# Fitting a minibinder to a DUF4440 domain-containing protein

How does a small helical protein cover a sheet of nonpolar side chains while accommodating the polar and charged groups around them? That is the problem posed by this site on a DUF4440 domain-containing protein from Actinomycetes.

Target sequence: MNSGIGFDIPDDPHEQNDLFVRLFNHGDGSLYDSMYTPDGISNISGGPLTGEARTRFFKDFLAGGPKIDSKVVGAFTTGDTSLLFVDYHLDIPGESGEMVSVHGVCTDVLVRNADGEWRLAIDRPVPTGTPADPAVDPAVDPAADTAADTASAHAG

Starting binder, 66 residues: SKEEIWNEIVKLMDETAEFVLEKSKERGLKGYGALQNTDELTEEEKKTLKELKDAIKKYYKEYAKQ

Predicted structure:
């Protein structure tokens, strides 16, 4: 019997993100979905999803085997709110088996519930331009490839 | 409508990201900057996080009604 393992979101923002990466890449959508508050809103699909629609999306999406790599590039945390900026790189298998890669910055907001547990309240990936658009020059560190994707770039 | 409520929260999240970038720059940090906790945050930063949390709670209630 497993108790408390993998479902307790830690207090440290880097560890919070490490858990998200591990569970995303694990591919169990119900497990990943459980990191959200019941009312929590995911935008990974390209639009806000909550409730059963969110759960079904994660089951379907993660079963397809997408892989994420990401790094916290900013965090502002109080005792009951954690705001993360996560530089992400996401590889999504296409219908023909080709990989589609996207990059961007995801804003994650976590809140602490009445039991003192952190849960995702909302996440919103924002692509950093197109991957092939060098005219958009944020302060991107070449060693800081991370990926938490807006599925809106791939919704369809 | 859900779309109007969502647009409000997106605007707030974008404004918060710009705020964080400004505060990171003021601290001499790259990009979005440093790991901050309650003891290291200014009153302005704490207020901004509280406003974000409150807006998300409002969004939950309004979104569920639609």

All structures and outcomes here are computed predictions, not measurements. The binder has two helices joined by a loop. Each variant is made from, and compared with, the best design so far, called the template.

## Glu45 to His

True or false: Glu45 to His weakens predicted binding. True, it becomes much weaker, and the edit is dropped.

Glu45, in the binder's second helix, rests against target Phe76, whereas histidine finds no lasting partner. The binder shifts, and its Val20 and Leu41 also leave Phe76. Poorer coverage of that ring may explain the loss.

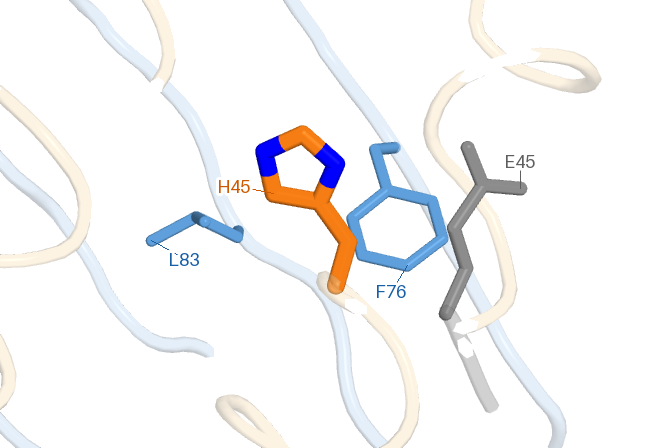
Glu45 to His near target Phe76 and Leu83, with the old side chain gray, the new one orange and target residues blue. These views use one predicted model apiece and draw its polar contacts as dashes; only those that persist from model to model count as bonds in the text.

## Arg27 to Asp and Leu49 to Lys

Is predicted binding preserved with Arg27 to Asp and Leu49 to Lys? No, it is greatly reduced, so the template stands.

In the binder, first-helix Arg27 grazes target Phe76, and second-helix Leu49 lies against target Phe76 and Thr77. The variant cannot be placed reliably, so its contacts are unknown. A charge replacing leucine beside the ring is plausibly costly, but either edit could be responsible.

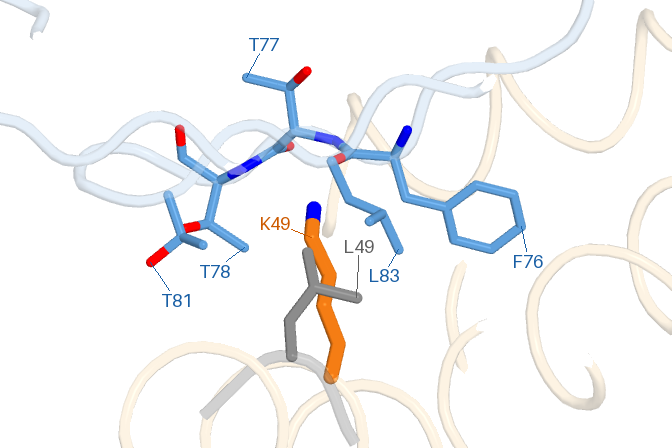
Leu49 to Lys, laid onto the earlier pose, near target Phe76, Thr77 and Leu83.

## Trp6 to Ser and Tyr32 to Ala

Does pairing Trp6 to Ser with Tyr32 to Ala impair modelled binding? No, it is left about the same, and the template is retained.

First-helix Trp6 touches target Asn43, Pro48 and Arg124; serine keeps Pro48 and hydrogen-bonds to Asn43. Loop Tyr32 covers target Val73, Phe85 and Val105, while alanine only brushes Val73. New contacts, including binder Leu21 with target Phe85, may offset the missing rings.

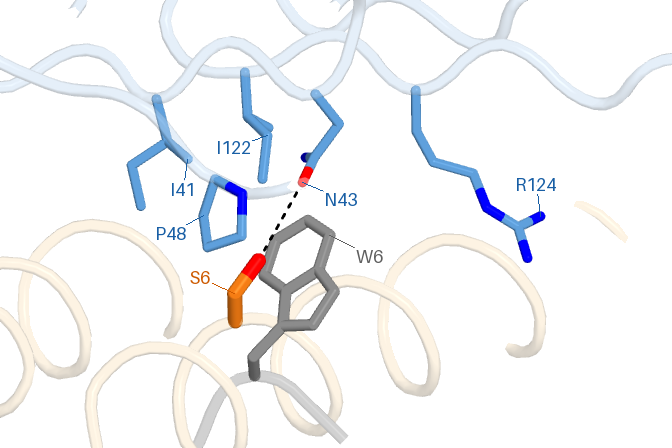
Trp6 to Ser near target Asn43, Pro48 and Arg124.

## Tyr63 to Met

What is the call on Tyr63 to Met: keep, cut or indifferent? Cut, since predicted binding worsens.

Late in the binder's second helix, Tyr63 meets target Pro48 and Thr50 and hydrogen-bonds to the Pro48 backbone. Methionine makes no steady contact, and the pose changes. The ring and its hydroxyl probably help seat this end of the helix.

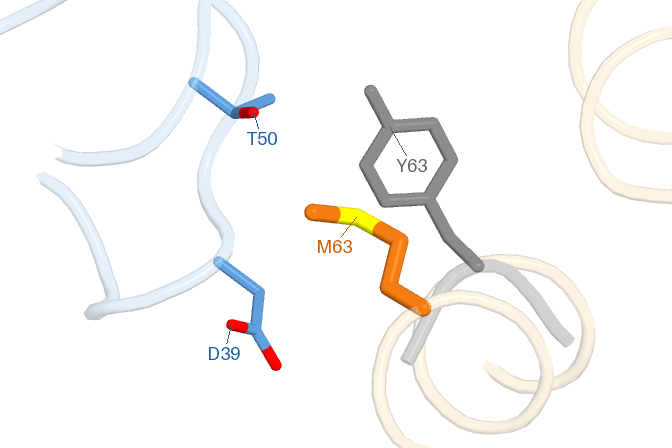
Tyr63 to Met near target Asp39 and Thr50, with the old binder laid onto the new pose.

## Lys53 to Leu

True or false: the Lys53 to Leu variant is expected to outperform the template. True, and it becomes the new template.

Second-helix Lys53 forms a salt bridge with target Asp80 and touches target Val111. Leucine instead meets target Leu83, and the binder resettles, bringing its Thr16, Leu21 and Ser24 onto the sheet. Burying nonpolar surface may be worth more here than a salt bridge that competes with water.

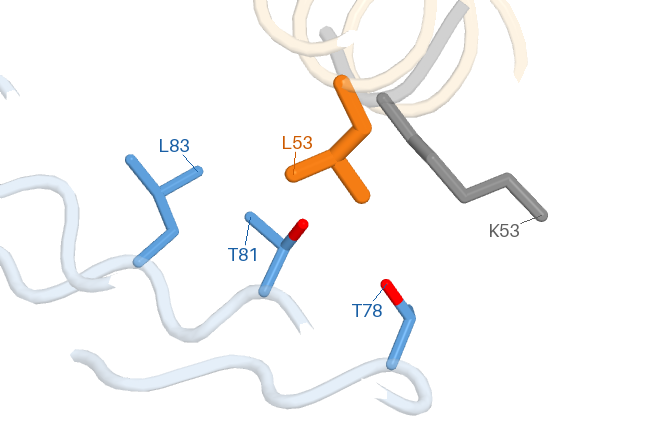
Lys53 to Leu near target Thr78, Thr81 and Leu83, with the old binder laid onto the new pose.

## Leu21 to Ile and Gln36 to Leu

Do Leu21 to Ile and Gln36 to Leu improve complementarity at the interface? No, computed binding worsens, and the pair is set aside.

Either side chain at first-helix position 21 touches target Val105. In the loop, leucine cannot make Gln36's hydrogen bond to target His14 and only skims the strand from target Val73 to Phe76. That loss could matter, as could isoleucine's weaker preference for helices.

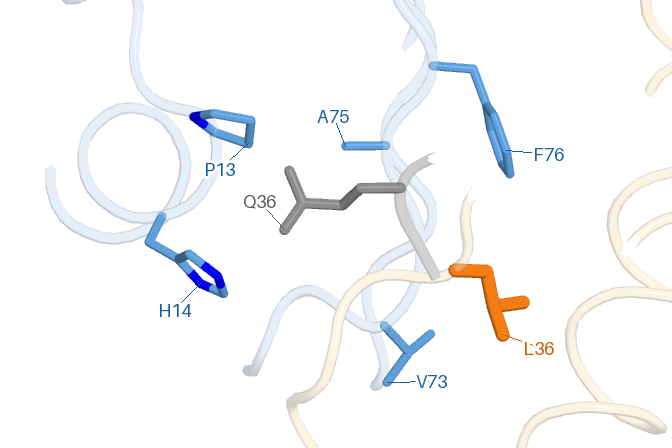
Gln36 to Leu near target His14, Val73, Ala75 and Phe76.

## Leu21 to Lys and Leu35 to Phe

True or false: Leu21 to Lys with Leu35 to Phe gives a weaker predicted binder. True, so neither is kept.

Binder position 21 still touches target Val105. Loop Phe35, like leucine, meets target Phe76 and makes backbone hydrogen bonds with target Val73 and Ala75. These preserved contacts do not explain the decline, though elsewhere binder Trp6 loses target Asn43 and binder Gln36 loses target His14.

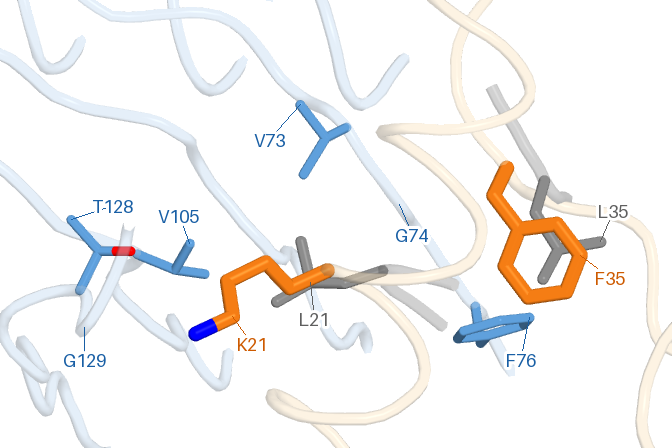
Leu35 to Phe and Leu21 to Lys near target Val73, Phe76 and Val105.

## Gln36 to Arg and Lys57 to Glu

Is modelled binding preserved with Gln36 to Arg and Lys57 to Glu? Yes, essentially preserved, and the template stays.

Binder Arg36 trades the hydrogen bond with target His14 for one to the target Ala75 backbone, and leans on target Pro13, perhaps an even exchange. Second-helix position 57 has no steady target contact with either charge.

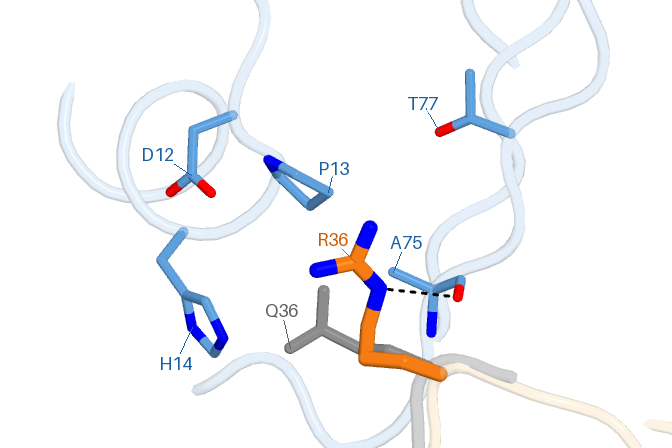
Gln36 to Arg near target Pro13, His14 and Ala75.

## Leu29 to Lys and Gln36 to Leu

Do Leu29 to Lys and Gln36 to Leu impair predicted binding? No, they improve it, and both enter the template.

Binder Leu36 gives up the bond to target His14 and, in a shifted pose, settles against target Val73. Loop position 29 has no lasting target contact before or after, though lysine may suit a water-facing spot. Leu36 also appears in the losing variant with Ile21, so its value seems to depend on the accompanying edit.

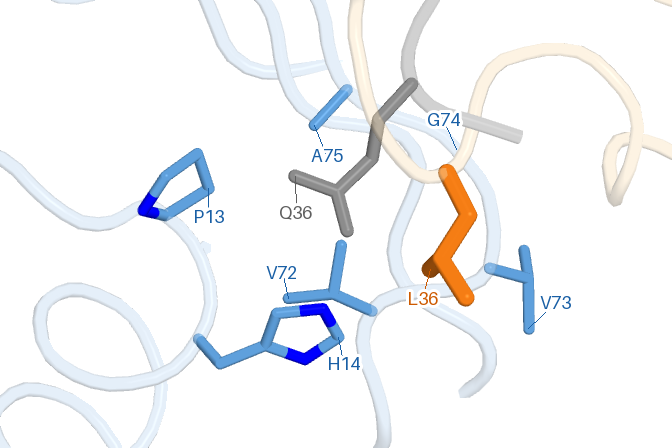
Gln36 to Leu near target His14, Val72 and Val73.

## Ala55 to Leu

Keep, cut or indifferent: which fits Ala55 to Leu? Cut, because modelled binding worsens.

Neither residue at this second-helix position holds a target contact, so the effect is presumably indirect. The binder moves, gaining contacts along its first helix while its Lys46 and Leu53 leave target Phe76. The added bulk may alter how the helices sit together.

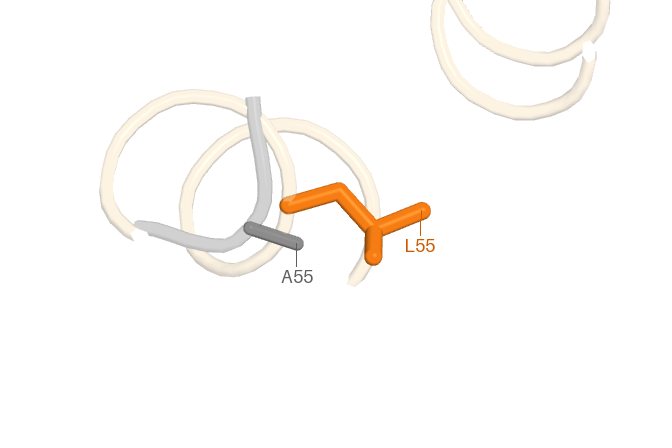
Ala55 to Leu, with no target residue close enough to draw.

## Thr38 to Ser

True or false: the Thr38 to Ser variant would beat the template in predicted binding. False, it falls far short and is discarded.

Loop Thr38 sits against target Phe76, which serine, lacking the methyl group, scarcely reaches. The pose changes, with binder Trp6 leaving target Asn43 and Pro48 and binder Tyr32 leaving target Val105. Threonine's branch may both cover the ring and brace the loop.

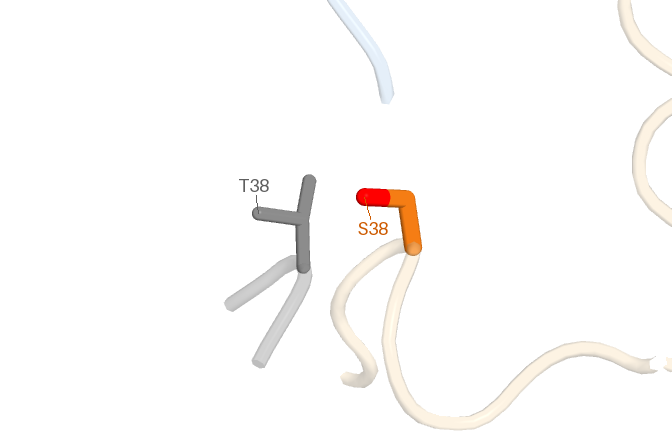
Thr38 to Ser, with the old binder laid onto the new pose and no target residue near enough to draw.

## Tyr32 to Phe and Leu53 to Phe

Do Tyr32 to Phe and Leu53 to Phe improve the fit to the target? No, predicted binding worsens, and the template holds.

Binder Phe32 keeps target Phe85 and Val105 but loses Val73. Binder Phe53 retains leucine's contacts with target Phe76, Thr81 and Leu83 and adds Thr78, while binder Lys46 leaves Phe76. Crowding at position 53 or the missing hydroxyl at 32 could be responsible.

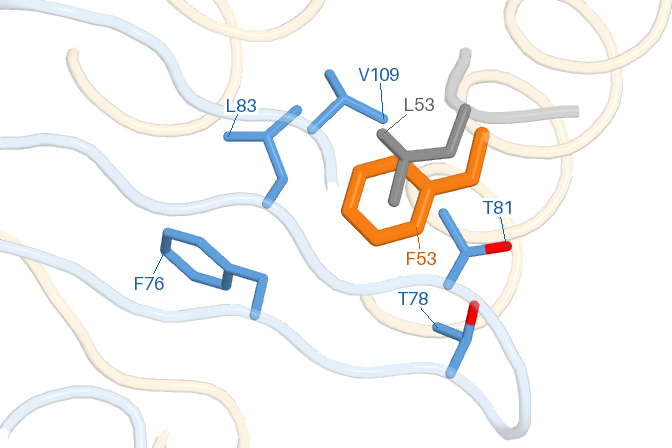
Leu53 to Phe near target Phe76, Thr78, Thr81 and Leu83.

## Ile56 to Tyr and Tyr60 to Asn

True or false: Ile56 to Tyr with Tyr60 to Asn weakens computed binding. True, by a wide margin, and both are dropped.

In the binder's second helix, Tyr56 reaches target Val111, Ala121 and Ile122, where isoleucine only grazes Ile122. Asn60, however, merely brushes target Asp39, losing tyrosine's hydrogen bond to target Thr37 and its contacts with target Ile41, Ala121 and Ile122. The pose shifts. Losing that anchor is a plausible cause, though the edits are not tested separately.

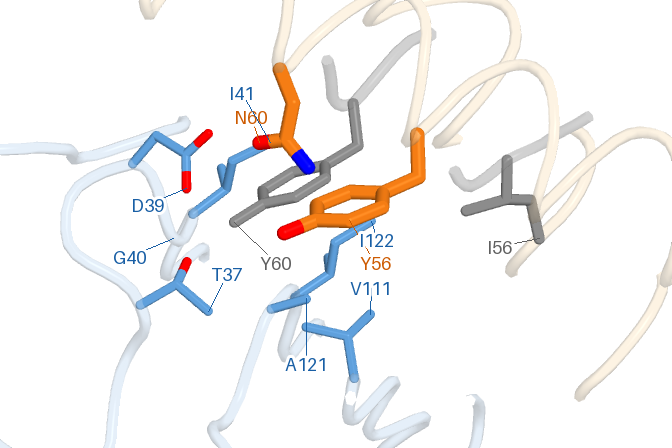
Tyr60 to Asn and Ile56 to Tyr near target Thr37, Asp39, Val111 and Ile122.

## Asp14 to Gly and Glu40 to Asn

Is predicted binding preserved with Asp14 to Gly and Glu40 to Asn? Preserved and improved, so both are carried forward.

Glycine removes first-helix Asp14's salt bridge with target Arg124, and loop position 40 has no steady target contact either way. Binder Trp6 gains target Ile122. That nonpolar contact or the reduced negative charge may help, but neither edit can take sole credit.

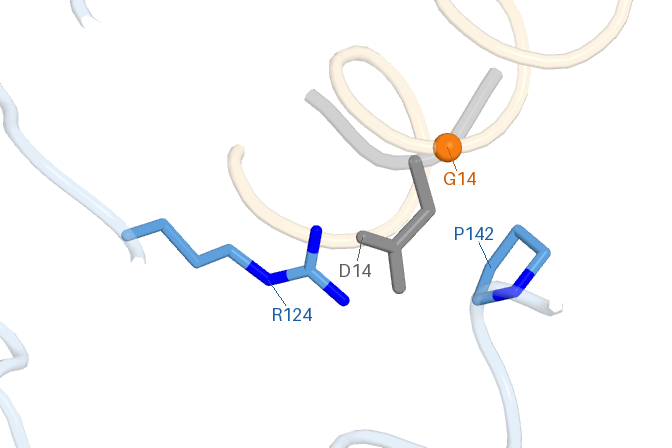
Asp14 to Gly near target Arg124 and Pro142.

## Leu36 to Ser

Does Leu36 to Ser impair expected binding? No, it is left roughly intact, and the template keeps leucine.

Serine loses the loop residue's contact with target Val73 and gains none. That contact therefore seems to contribute little in this template.

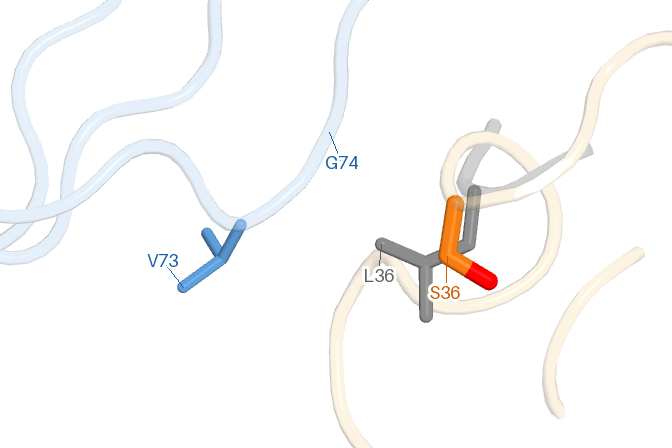
Leu36 to Ser near target Val73 and Gly74.

## Tyr32 to Asn and Lys57 to Arg

What is the call on Tyr32 to Asn with Lys57 to Arg: keep, cut or indifferent? Cut, as predicted binding worsens sharply.

Binder Arg57 keeps lysine's contacts with target Thr81 and Val111 and adds a hydrogen bond to the target Asp80 backbone. Binder Asn32 loses target Val73, Phe85 and Val105, and as the pose shifts, binder Leu35 releases target Ala75 and Phe76. The loop seems to come unseated. Ring loss alone may not explain this, since alanine at 32 is tolerated alongside Ser6 in the starting design.

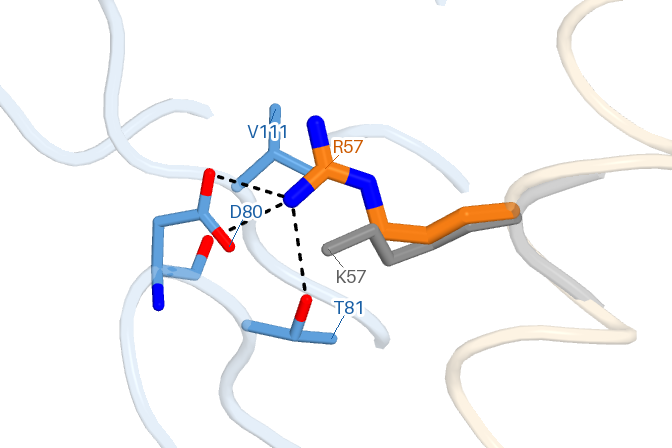
Lys57 to Arg near target Asp80, Thr81 and Val111.

## What this target wants from a binder

The best design combines Asp14 to Gly, Leu29 to Lys, Gln36 to Leu, Glu40 to Asn and Lys53 to Leu. It is predicted to bind far better than the start, with a confidently modelled interface.

Final sequence: SKEEIWNEIVKLMGETAEFVLEKSKERGKKGYGALLNTDNLTEEEKKTLKELLDAIKKYYKEYAKQ

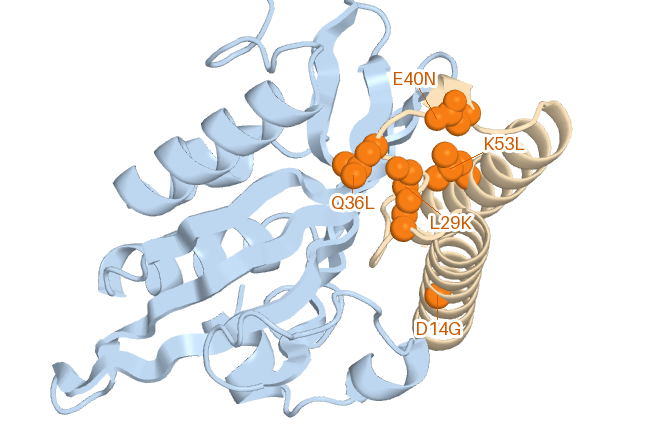
The final complex, with the target pale blue, the binder pale orange and side chains that differ from the start as orange spheres.

The predictions favor nonpolar coverage of the target's sheet. Binder Leu35, Thr38, Leu41, Lys46, Leu49 and Leu53 surround target Phe76, and single edits support threonine over serine at 38 and leucine over lysine at 53. Binder Ala17, Val20 and Tyr32 cover target Phe85, while binder Met13 lies against target Ile122 and the binder's Leu35 backbone pairs with target Ala75.

At the more polar edge near target Thr37 and Thr50, the predictions favor tyrosines at binder positions 60 and 63, with the cleaner evidence for 63. Binder position 36 accepts varied side chains, and the starting salt bridges appear dispensable.

The edits to avoid are those predicted to loosen the binder's hold around target Phe76, including Ser38, His45 and, indirectly, Leu55. Paired edits also caution, less conclusively, against Lys49, Phe53, and asparagine at binder position 32 or 60.